# Editing a nanobody against an anti-sigma factor antagonist

A surface that mixes greasy and polar groups poses a chemical problem: a binder must cover the hydrocarbon without stranding the groups that need hydrogen bonds. The target here, an anti-sigma factor antagonist from Phycisphaerae, offers such a site, with valines and leucines lying among serine, threonine and aspartate side chains in its helices and loops. All structures and binding effects below were computational inferences, not observations.

The target sequence, possibly one domain of the protein: MQNPAKGLRISSAVREGGPVVRVSGEVDLRTSPQMRDALLRVAGKTPKRLIVDLSDVSYMDSSGVGTLVEIKRLVERSGGRLVLVGLQPRVRSVFEVTQLDRFFDIAKDINDATHL

The starting binder, a 124-residue nanobody: QVQLVESGGGLVQTGDSLRLSCAASGRSLNGYAAGWFRQAPGKERELVAAILWIIGKTYYADFAKGRFTISRDNAKNMLYLRMSSLKPEDTAVYYCAAGTDLLFILDASKVDYWGQGTQVTVSS

Here is the predicted structure of the unmutated complex.
Amino acid sequence: MQNPAKGLRISSAVREGGPVVRVSGEVDLRTSPQMRDALLRVAGKTPKRLIVDLSDVSYMDSSGVGTLVEIKRLVERSGGRLVLVGLQPRVRSVFEVTQLDRFFDIAKDINDATHL
Amino acid sequence: QVQLVESGGGLVQTGDSLRLSCAASGRSLNGYAAGWFRQAPGKERELVAAILWIIGKTYYADFAKGRFTISRDNAKNMLYLRMSSLKPEDTAVYYCAAGTDLLFILDASKVDYWGQGTQVTVSS
């Protein structure tokens, strides 16, 4: 443990476009279960739109990407839509390299996400 | 930790097919991506193909598209590479690889675990 501030901070609120879950920190094999649990709780309420605000996520690995795919599938089975917002350059590169940037609905910010 | 052991290499003729296998042990590859790299003499290791373990999405280097197929068997914790229409320029040591940093698709230094490699030699 080299940096005690490396855990995830997760908050949620309901806004005009539906629930918004904000994730801050690094999403990796150790922390992705925390993000998964938070997103499952919101997705379990079958929202028509679930916005995941990643603007404060500085790193995301395969476990984080896998979690987001799982949540997308769950929300869509209930008739909803998952929207990701605020991808930082390093995280955007992960989505581009894996060609998942077209698999997900991605918007610049929450305001843009409400029109998807 | 993850241990990776490749098998299935050998000497084949131009146009032949060959299937490489990689047995993973130590832990499940859930949460990982896995892949194959190759290294010809005097060259750097280069990506051949990768797969996101849980979701099964695959990625191929340009030279592999249409000729090579990566797959996995989650129950057996096995990774495979089927190579068809082999050419002499496919001659290399083939390495099984795994890691969580998906940028390893572009940069082999991001790989967490390597196998020992298996030689594939394609004669003309």

Numbering runs sequentially along each chain, not by an antibody scheme. Each round edited the binder and compared the result with the baseline, the best design up to that point.

## Round 1: Lys57Arg + Leu102Ile

Lys57, in the binder's CDR2 loop, lay against target Gln99 and Leu100, while Leu102 in CDR3 nestled among target Ser62, Val65, Val94 and Thr98. Predicted affinity was far lower. Of those partners, arginine kept only Leu100, and isoleucine only Val94 and Thr98. Poorer packing was a likely cause, though either edit could have been responsible.

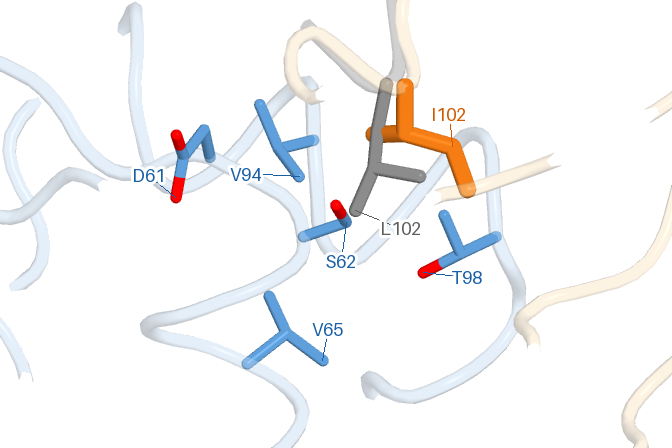
Leu102Ile, with the old side chain gray, the new one orange, and target Asp61, Ser62, Val65, Val94 and Thr98 blue. The close-ups each come from a single predicted structure, whose polar contacts are dashed; the description keeps to bonds found in a majority of the models.

## Round 2: Asn30Ser + Leu103Gly

Asn30 in CDR1 grazed target Leu29, and Leu103 in CDR3 rested on target Ser93 and Val94. The predicted effect was negative. Serine stayed just as peripheral, while glycine made no lasting contact and binder Leu102 lost target Val65. Removing a hydrophobic side chain may have uncovered the patch, but neither edit was tested alone.

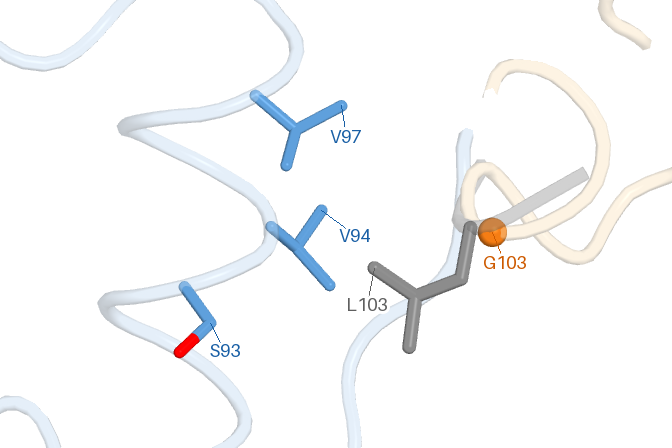
Leu103Gly beside target Ser93, Val94 and Val97.

## Round 3: Leu106Arg

Leu106 in CDR3 leaned on target Val97. Arginine here was predicted to improve binding, and the edit entered the baseline. It too packed on Val97, so the contacts did not explain the gain. In general, arginine can offer its hydrocarbon stem for packing while leaving its charge in water.

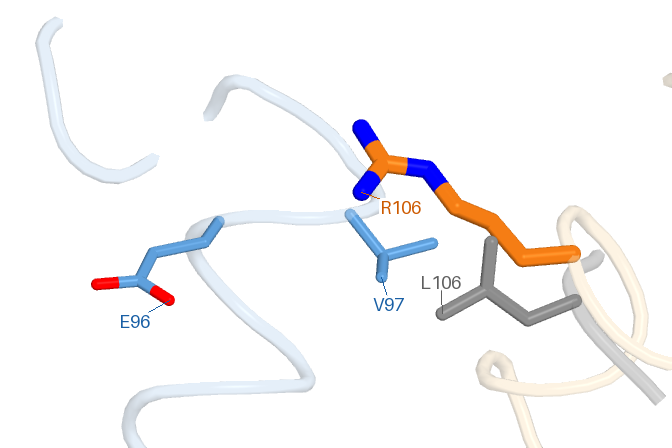
Leu106Arg near target Glu96 and Val97.

## Round 4: Ile105Val

Ile105, also in CDR3, was another partner of target Val97. With valine, predicted affinity was lower. The contact survived, but a side chain one carbon shorter probably covered the surface less well.

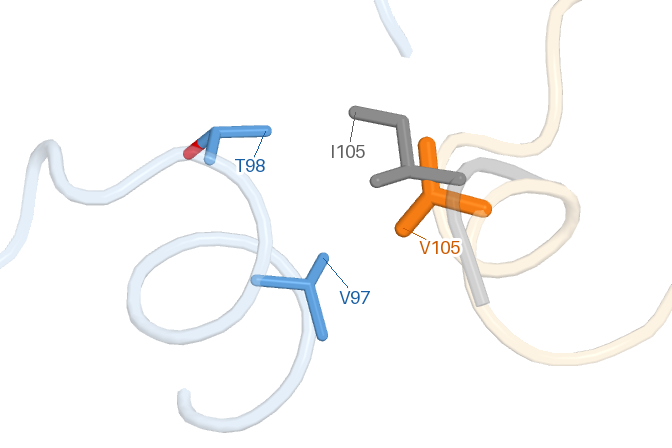
Ile105Val beside target Val97 and Thr98.

## Round 5: Leu102Thr

The baseline's Leu102 bridged target Ser62, Val65, Val94 and Thr98. Threonine was predicted to impair binding severely. It retained Ser62 and Thr98 but reached neither valine, suggesting that a short, polar side chain left this hydrophobic spot underfilled.

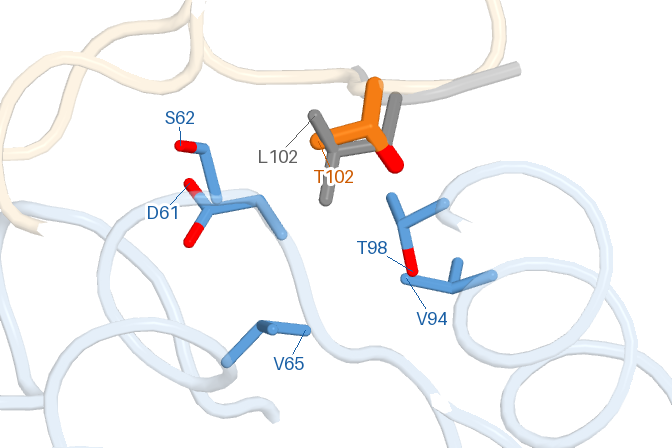
Leu102Thr among target Asp61, Ser62, Val65, Val94 and Thr98.

## Round 6: Lys57Thr

Lys57 packed against target Gln99 and Leu100. Swapping it for threonine left predicted affinity about the same, so the baseline stood. Threonine merely brushed target Val69 and Arg73, while binder Leu52 gained contact with target Ser62. The lysine's contacts were apparently dispensable, or compensated elsewhere.

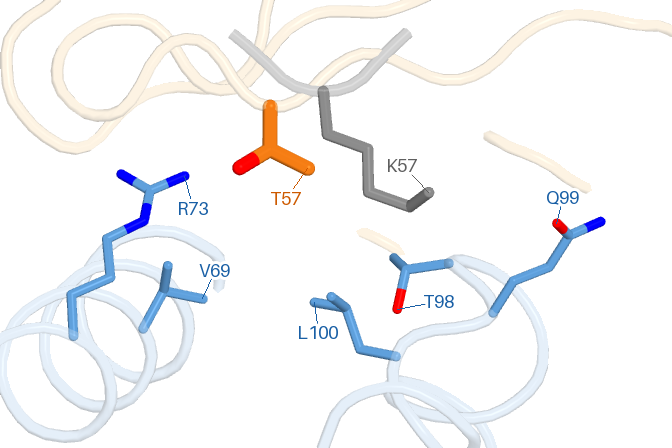
Lys57Thr with target Val69, Arg73, Thr98, Gln99 and Leu100.

## Round 7: Gly31Gln + Ile105Tyr

Gly31 in CDR1 formed a backbone-to-backbone hydrogen bond with target Ser63, and Ile105 sat on target Val97. Together the edits had a negative predicted effect. Glutamine packed on target Leu29 and Ser63, its backbone bonding to Ser62 instead. Tyrosine hydrogen-bonded to the backbone of Val97 and packed on target Thr98. Binder Tyr32 lost its contacts, so the larger side chains may have displaced as much as they added.

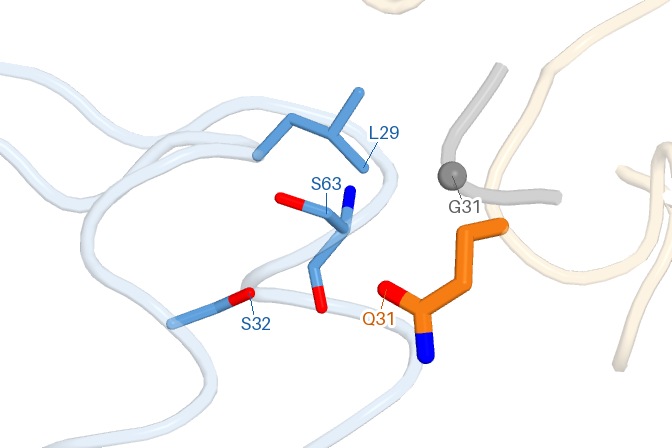
Gly31Gln near target Leu29, Ser32 and Ser63.

## Round 8: Tyr32Phe + Thr100Gly

Tyr32 in CDR1 touched target Leu29, Thr100 in CDR3 touched target Leu29 and Asp61, and both hydrogen-bonded to target Ser62 through their backbones. The predicted effect was neutral, and neither edit was kept. The packing disappeared but both bonds remained, hinting that the main chain mattered more here than the side chains.

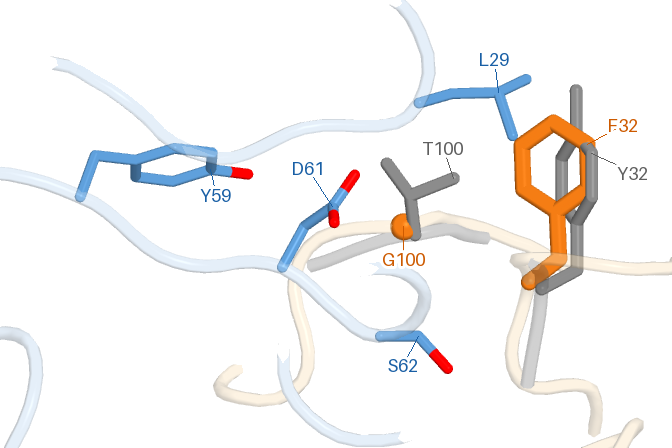
Thr100Gly and Tyr32Phe with target Leu29, Tyr59, Asp61 and Ser62.

## Round 9: Tyr32Asn + Leu102Phe

Tyr32 met target Leu29 and Ser62, while Leu102 occupied its place among target Ser62, Val65, Val94 and Thr98. The predicted effect was strongly negative. The complex could not be modelled reliably, leaving no new contacts to interpret. A phenyl ring may have been too bulky, but the asparagine could also have contributed.

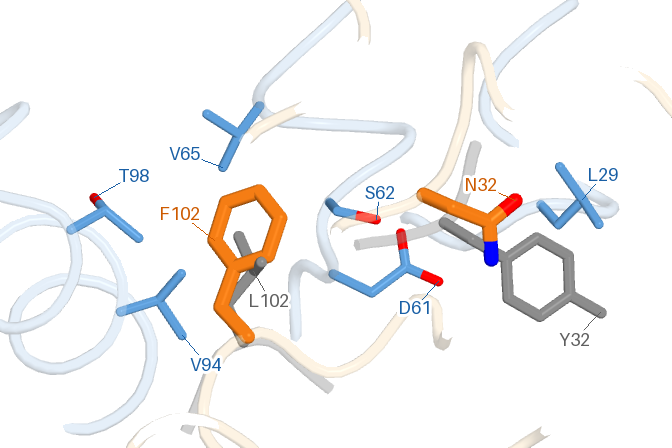
Leu102Phe and Tyr32Asn with target Leu29, Asp61, Ser62, Val65, Val94 and Thr98.

## Round 10: Ala33Leu + Ile55Leu

Ala33 in CDR1 was scarcely in contact with target Ser62, and Ile55 in CDR2 packed on target Val69. Predicted affinity was higher, and both edits were carried forward. Leu33 remained marginal, whereas Leu55 extended from Val69 to target Phe103, and binder Ile54 settled onto target Gly66. Broader hydrophobic coverage was a plausible reason, although the two edits were never separated.

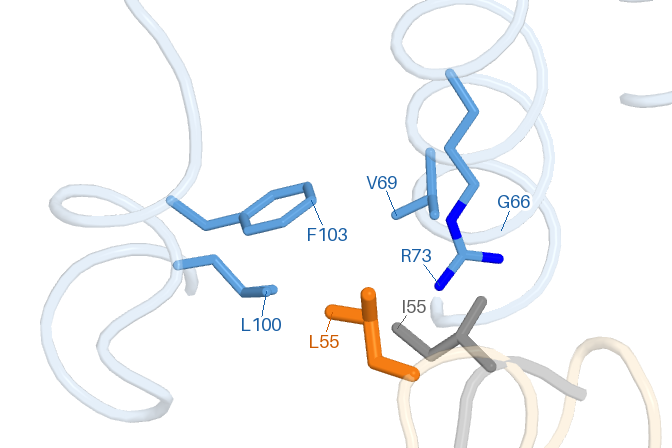
Ile55Leu with target Gly66, Val69, Arg73, Leu100 and Phe103.

## Round 11: Arg27Ile

Arg27 in CDR1 only skimmed target Leu29. Isoleucine made little difference to predicted affinity and was not adopted. It found no stable partner, and a hydrophobic group probably gains little with nothing to bury against.

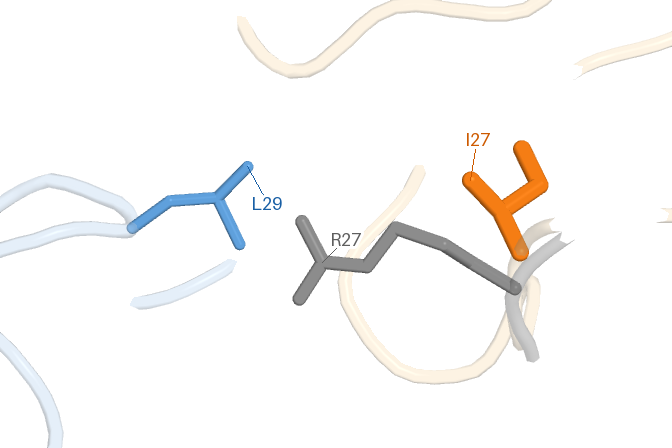
Arg27Ile and target Leu29.

## Round 12: Arg27Lys

The same Arg27, with its glancing contact to target Leu29, became lysine. Predicted affinity was essentially unchanged, as was the baseline. Lysine grazed Leu29 too, consistent with a fringe position indifferent to charge.

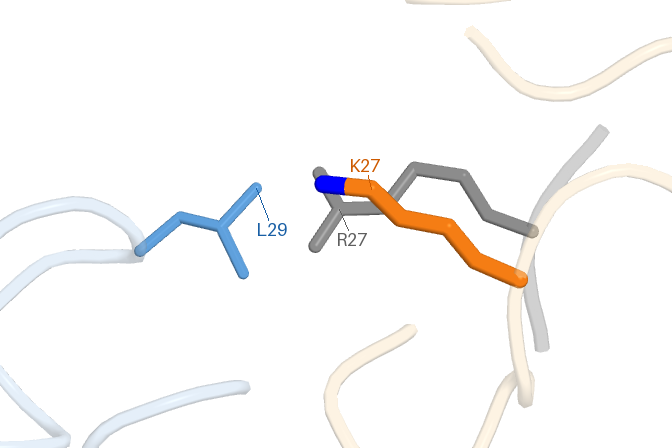
Arg27Lys and target Leu29.

## Round 13: Gly31Ala + Thr58Ala

In this baseline, the backbone of Gly31 hydrogen-bonded to target Ser62 and Ser63, while Thr58 in CDR2 had no persistent target contact. The predicted effect was positive, and both edits joined the baseline. Ala31 preserved both bonds and added packing on Ser63. A methyl group may have fitted without the rearrangement seen in the glutamine variant, though Ala58, still out of contact, could have helped indirectly.

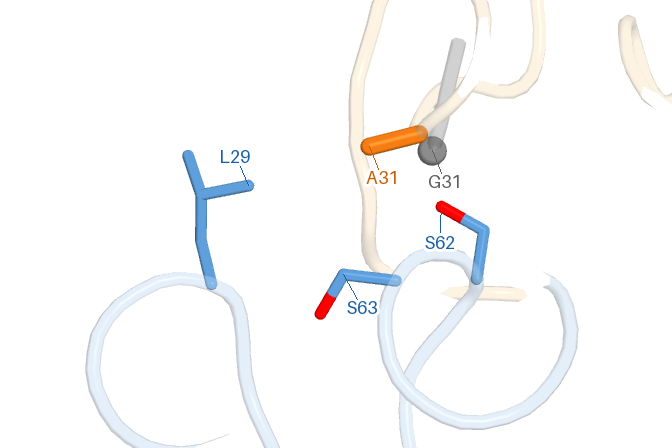
Gly31Ala beside target Leu29, Ser62 and Ser63.

## Round 14: Leu102Glu + Leu103Trp

Leu102 now contacted target Asp61, Ser62, Val94 and Thr98, and Leu103 contacted Val94. The pair was predicted to impair binding greatly. Glutamate kept those neighbors and added a hydrogen bond to the Ser62 backbone, but burying a carboxylate beside Asp61 was probably costly. Tryptophan shifted to target Ser93 and Val97, and binder Ile105 lost Val97, so both edits were suspect.

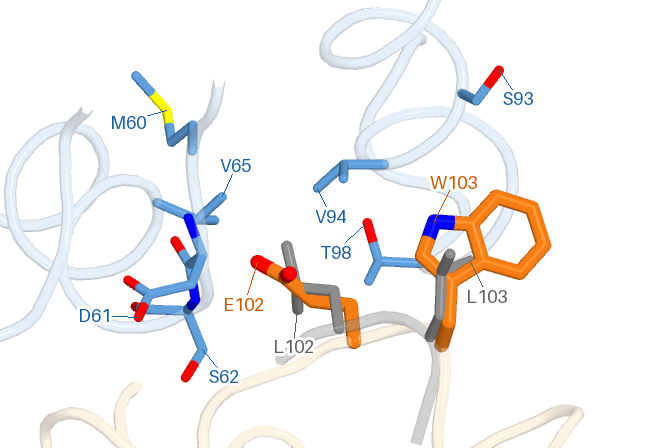
Leu102Glu and Leu103Trp with target Met60, Asp61, Ser62, Val65, Ser93, Val94 and Thr98.

## Round 15: Leu102Ile

This time Leu102, packed on target Asp61, Ser62, Val94 and Thr98, became isoleucine with no accompanying edit. Predicted affinity was lower. Isoleucine traded Asp61 for target Val97, while binder Leu103 and Ile105 lost their valine contacts. Since the two side chains are isomers, shape was the likely issue: branching closer to the backbone may have unsettled the loop.

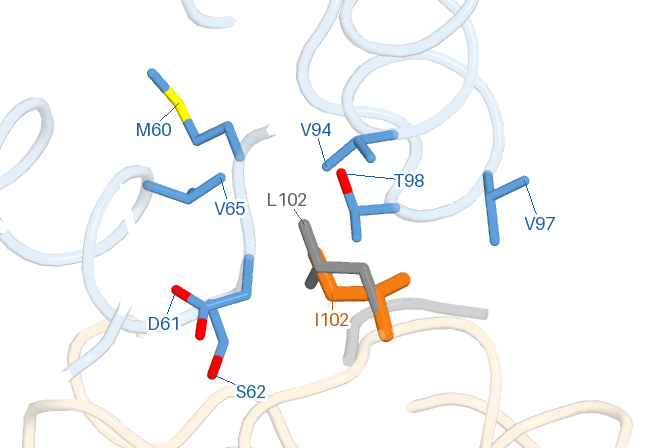
Leu102Ile among target Met60, Asp61, Ser62, Val65, Val94, Val97 and Thr98.

## Round 16: Leu52Phe + Leu55His

Leu52 in CDR2 lightly touched target Ser62, Val65 and Leu100, and Leu55 covered target Val69 and Phe103. Predicted affinity came out much lower. Yet phenylalanine packed on target Ser62, Val65, Gly66 and Leu100, while histidine added Leu100 and a backbone hydrogen bond to target Arg73. Binder Ile54 and Leu103 lost valine contacts, so crowding or burial of the polar imidazole may have outweighed the additions.

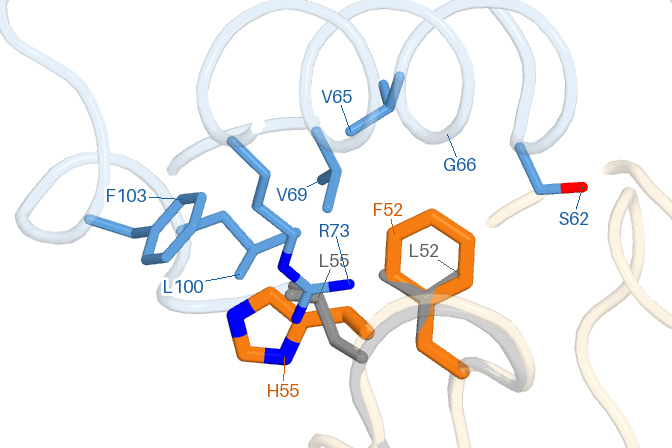
Leu55His and Leu52Phe with target Ser62, Val65, Gly66, Val69, Arg73, Leu100 and Phe103.

## Round 17: Ile54Gln

Ile54 in CDR2 lay on target Gly66 and Val69, its backbone hydrogen-bonded to target Arg73. Glutamine had a neutral predicted effect and was not retained. It lost Val69 but kept the rest, suggesting some tolerance for polarity here.

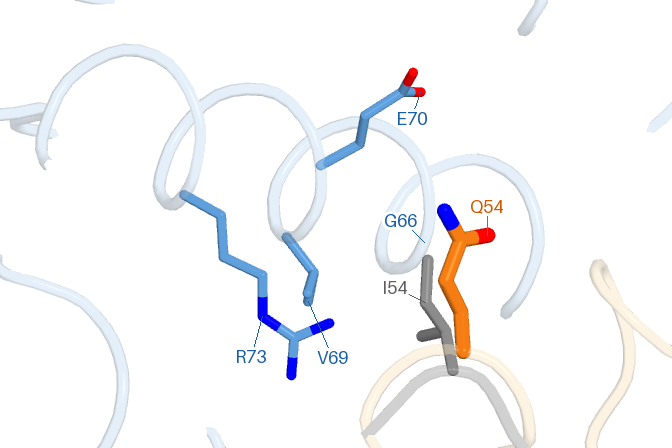
Ile54Gln with target Gly66, Val69, Glu70 and Arg73.

## The resulting design

The best design overall was the baseline from round 13, carrying Gly31Ala + Ala33Leu + Ile55Leu + Thr58Ala + Leu106Arg. Its predicted affinity was far higher than the starting nanobody's, and its interface was modelled with confidence.

Its sequence: QVQLVESGGGLVQTGDSLRLSCAASGRSLNAYLAGWFRQAPGKERELVAAILWILGKAYYADFAKGRFTISRDNAKNMLYLRMSSLKPEDTAVYYCAAGTDLLFIRDASKVDYWGQGTQVTVSS

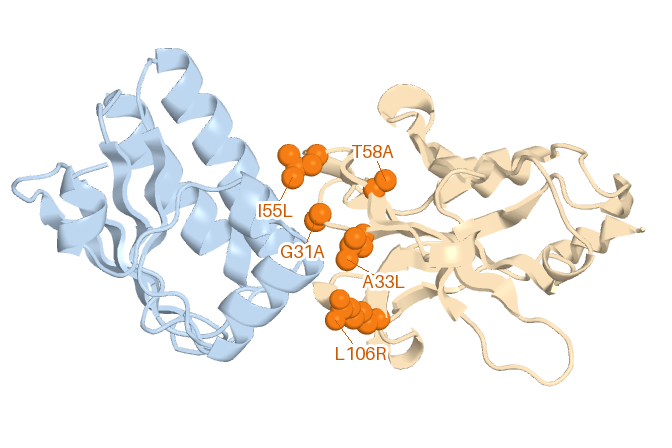
The whole final complex, with the target pale blue, the binder pale orange and the side chains that differ from the start as orange spheres.

## What this target wants from a binder

Above all, the predictions favored leucine at binder position 102, against target Asp61, Ser62, Val94 and Thr98. Every variant that replaced it had lower predicted affinity, including the isolated isoleucine and threonine edits. Around it they favored aliphatic cover for target Val94 and Val97 from Leu103 and Ile105, with arginine at 106. The best design also placed Leu55 on target Val69 and Phe103, and a small Ala31 against Ser63, though both arrived in paired edits.

Polar groups were met by the binder's backbone at 31 and 100, bonding around target Ser62 and Ser63, and at 54, bonding to target Arg73. Binder positions 27, 54 and 57 tolerated quite different side chains.

The predictions argued against shortening Ile105, or putting a polar or differently branched side chain at 102. Variants with new aromatic rings at 52, 55, 102, 103 or 105 also fared worse, always alongside a second edit. On this surface, the models seemed to favor a close aliphatic fit over extra bulk, even when that bulk brought new contacts.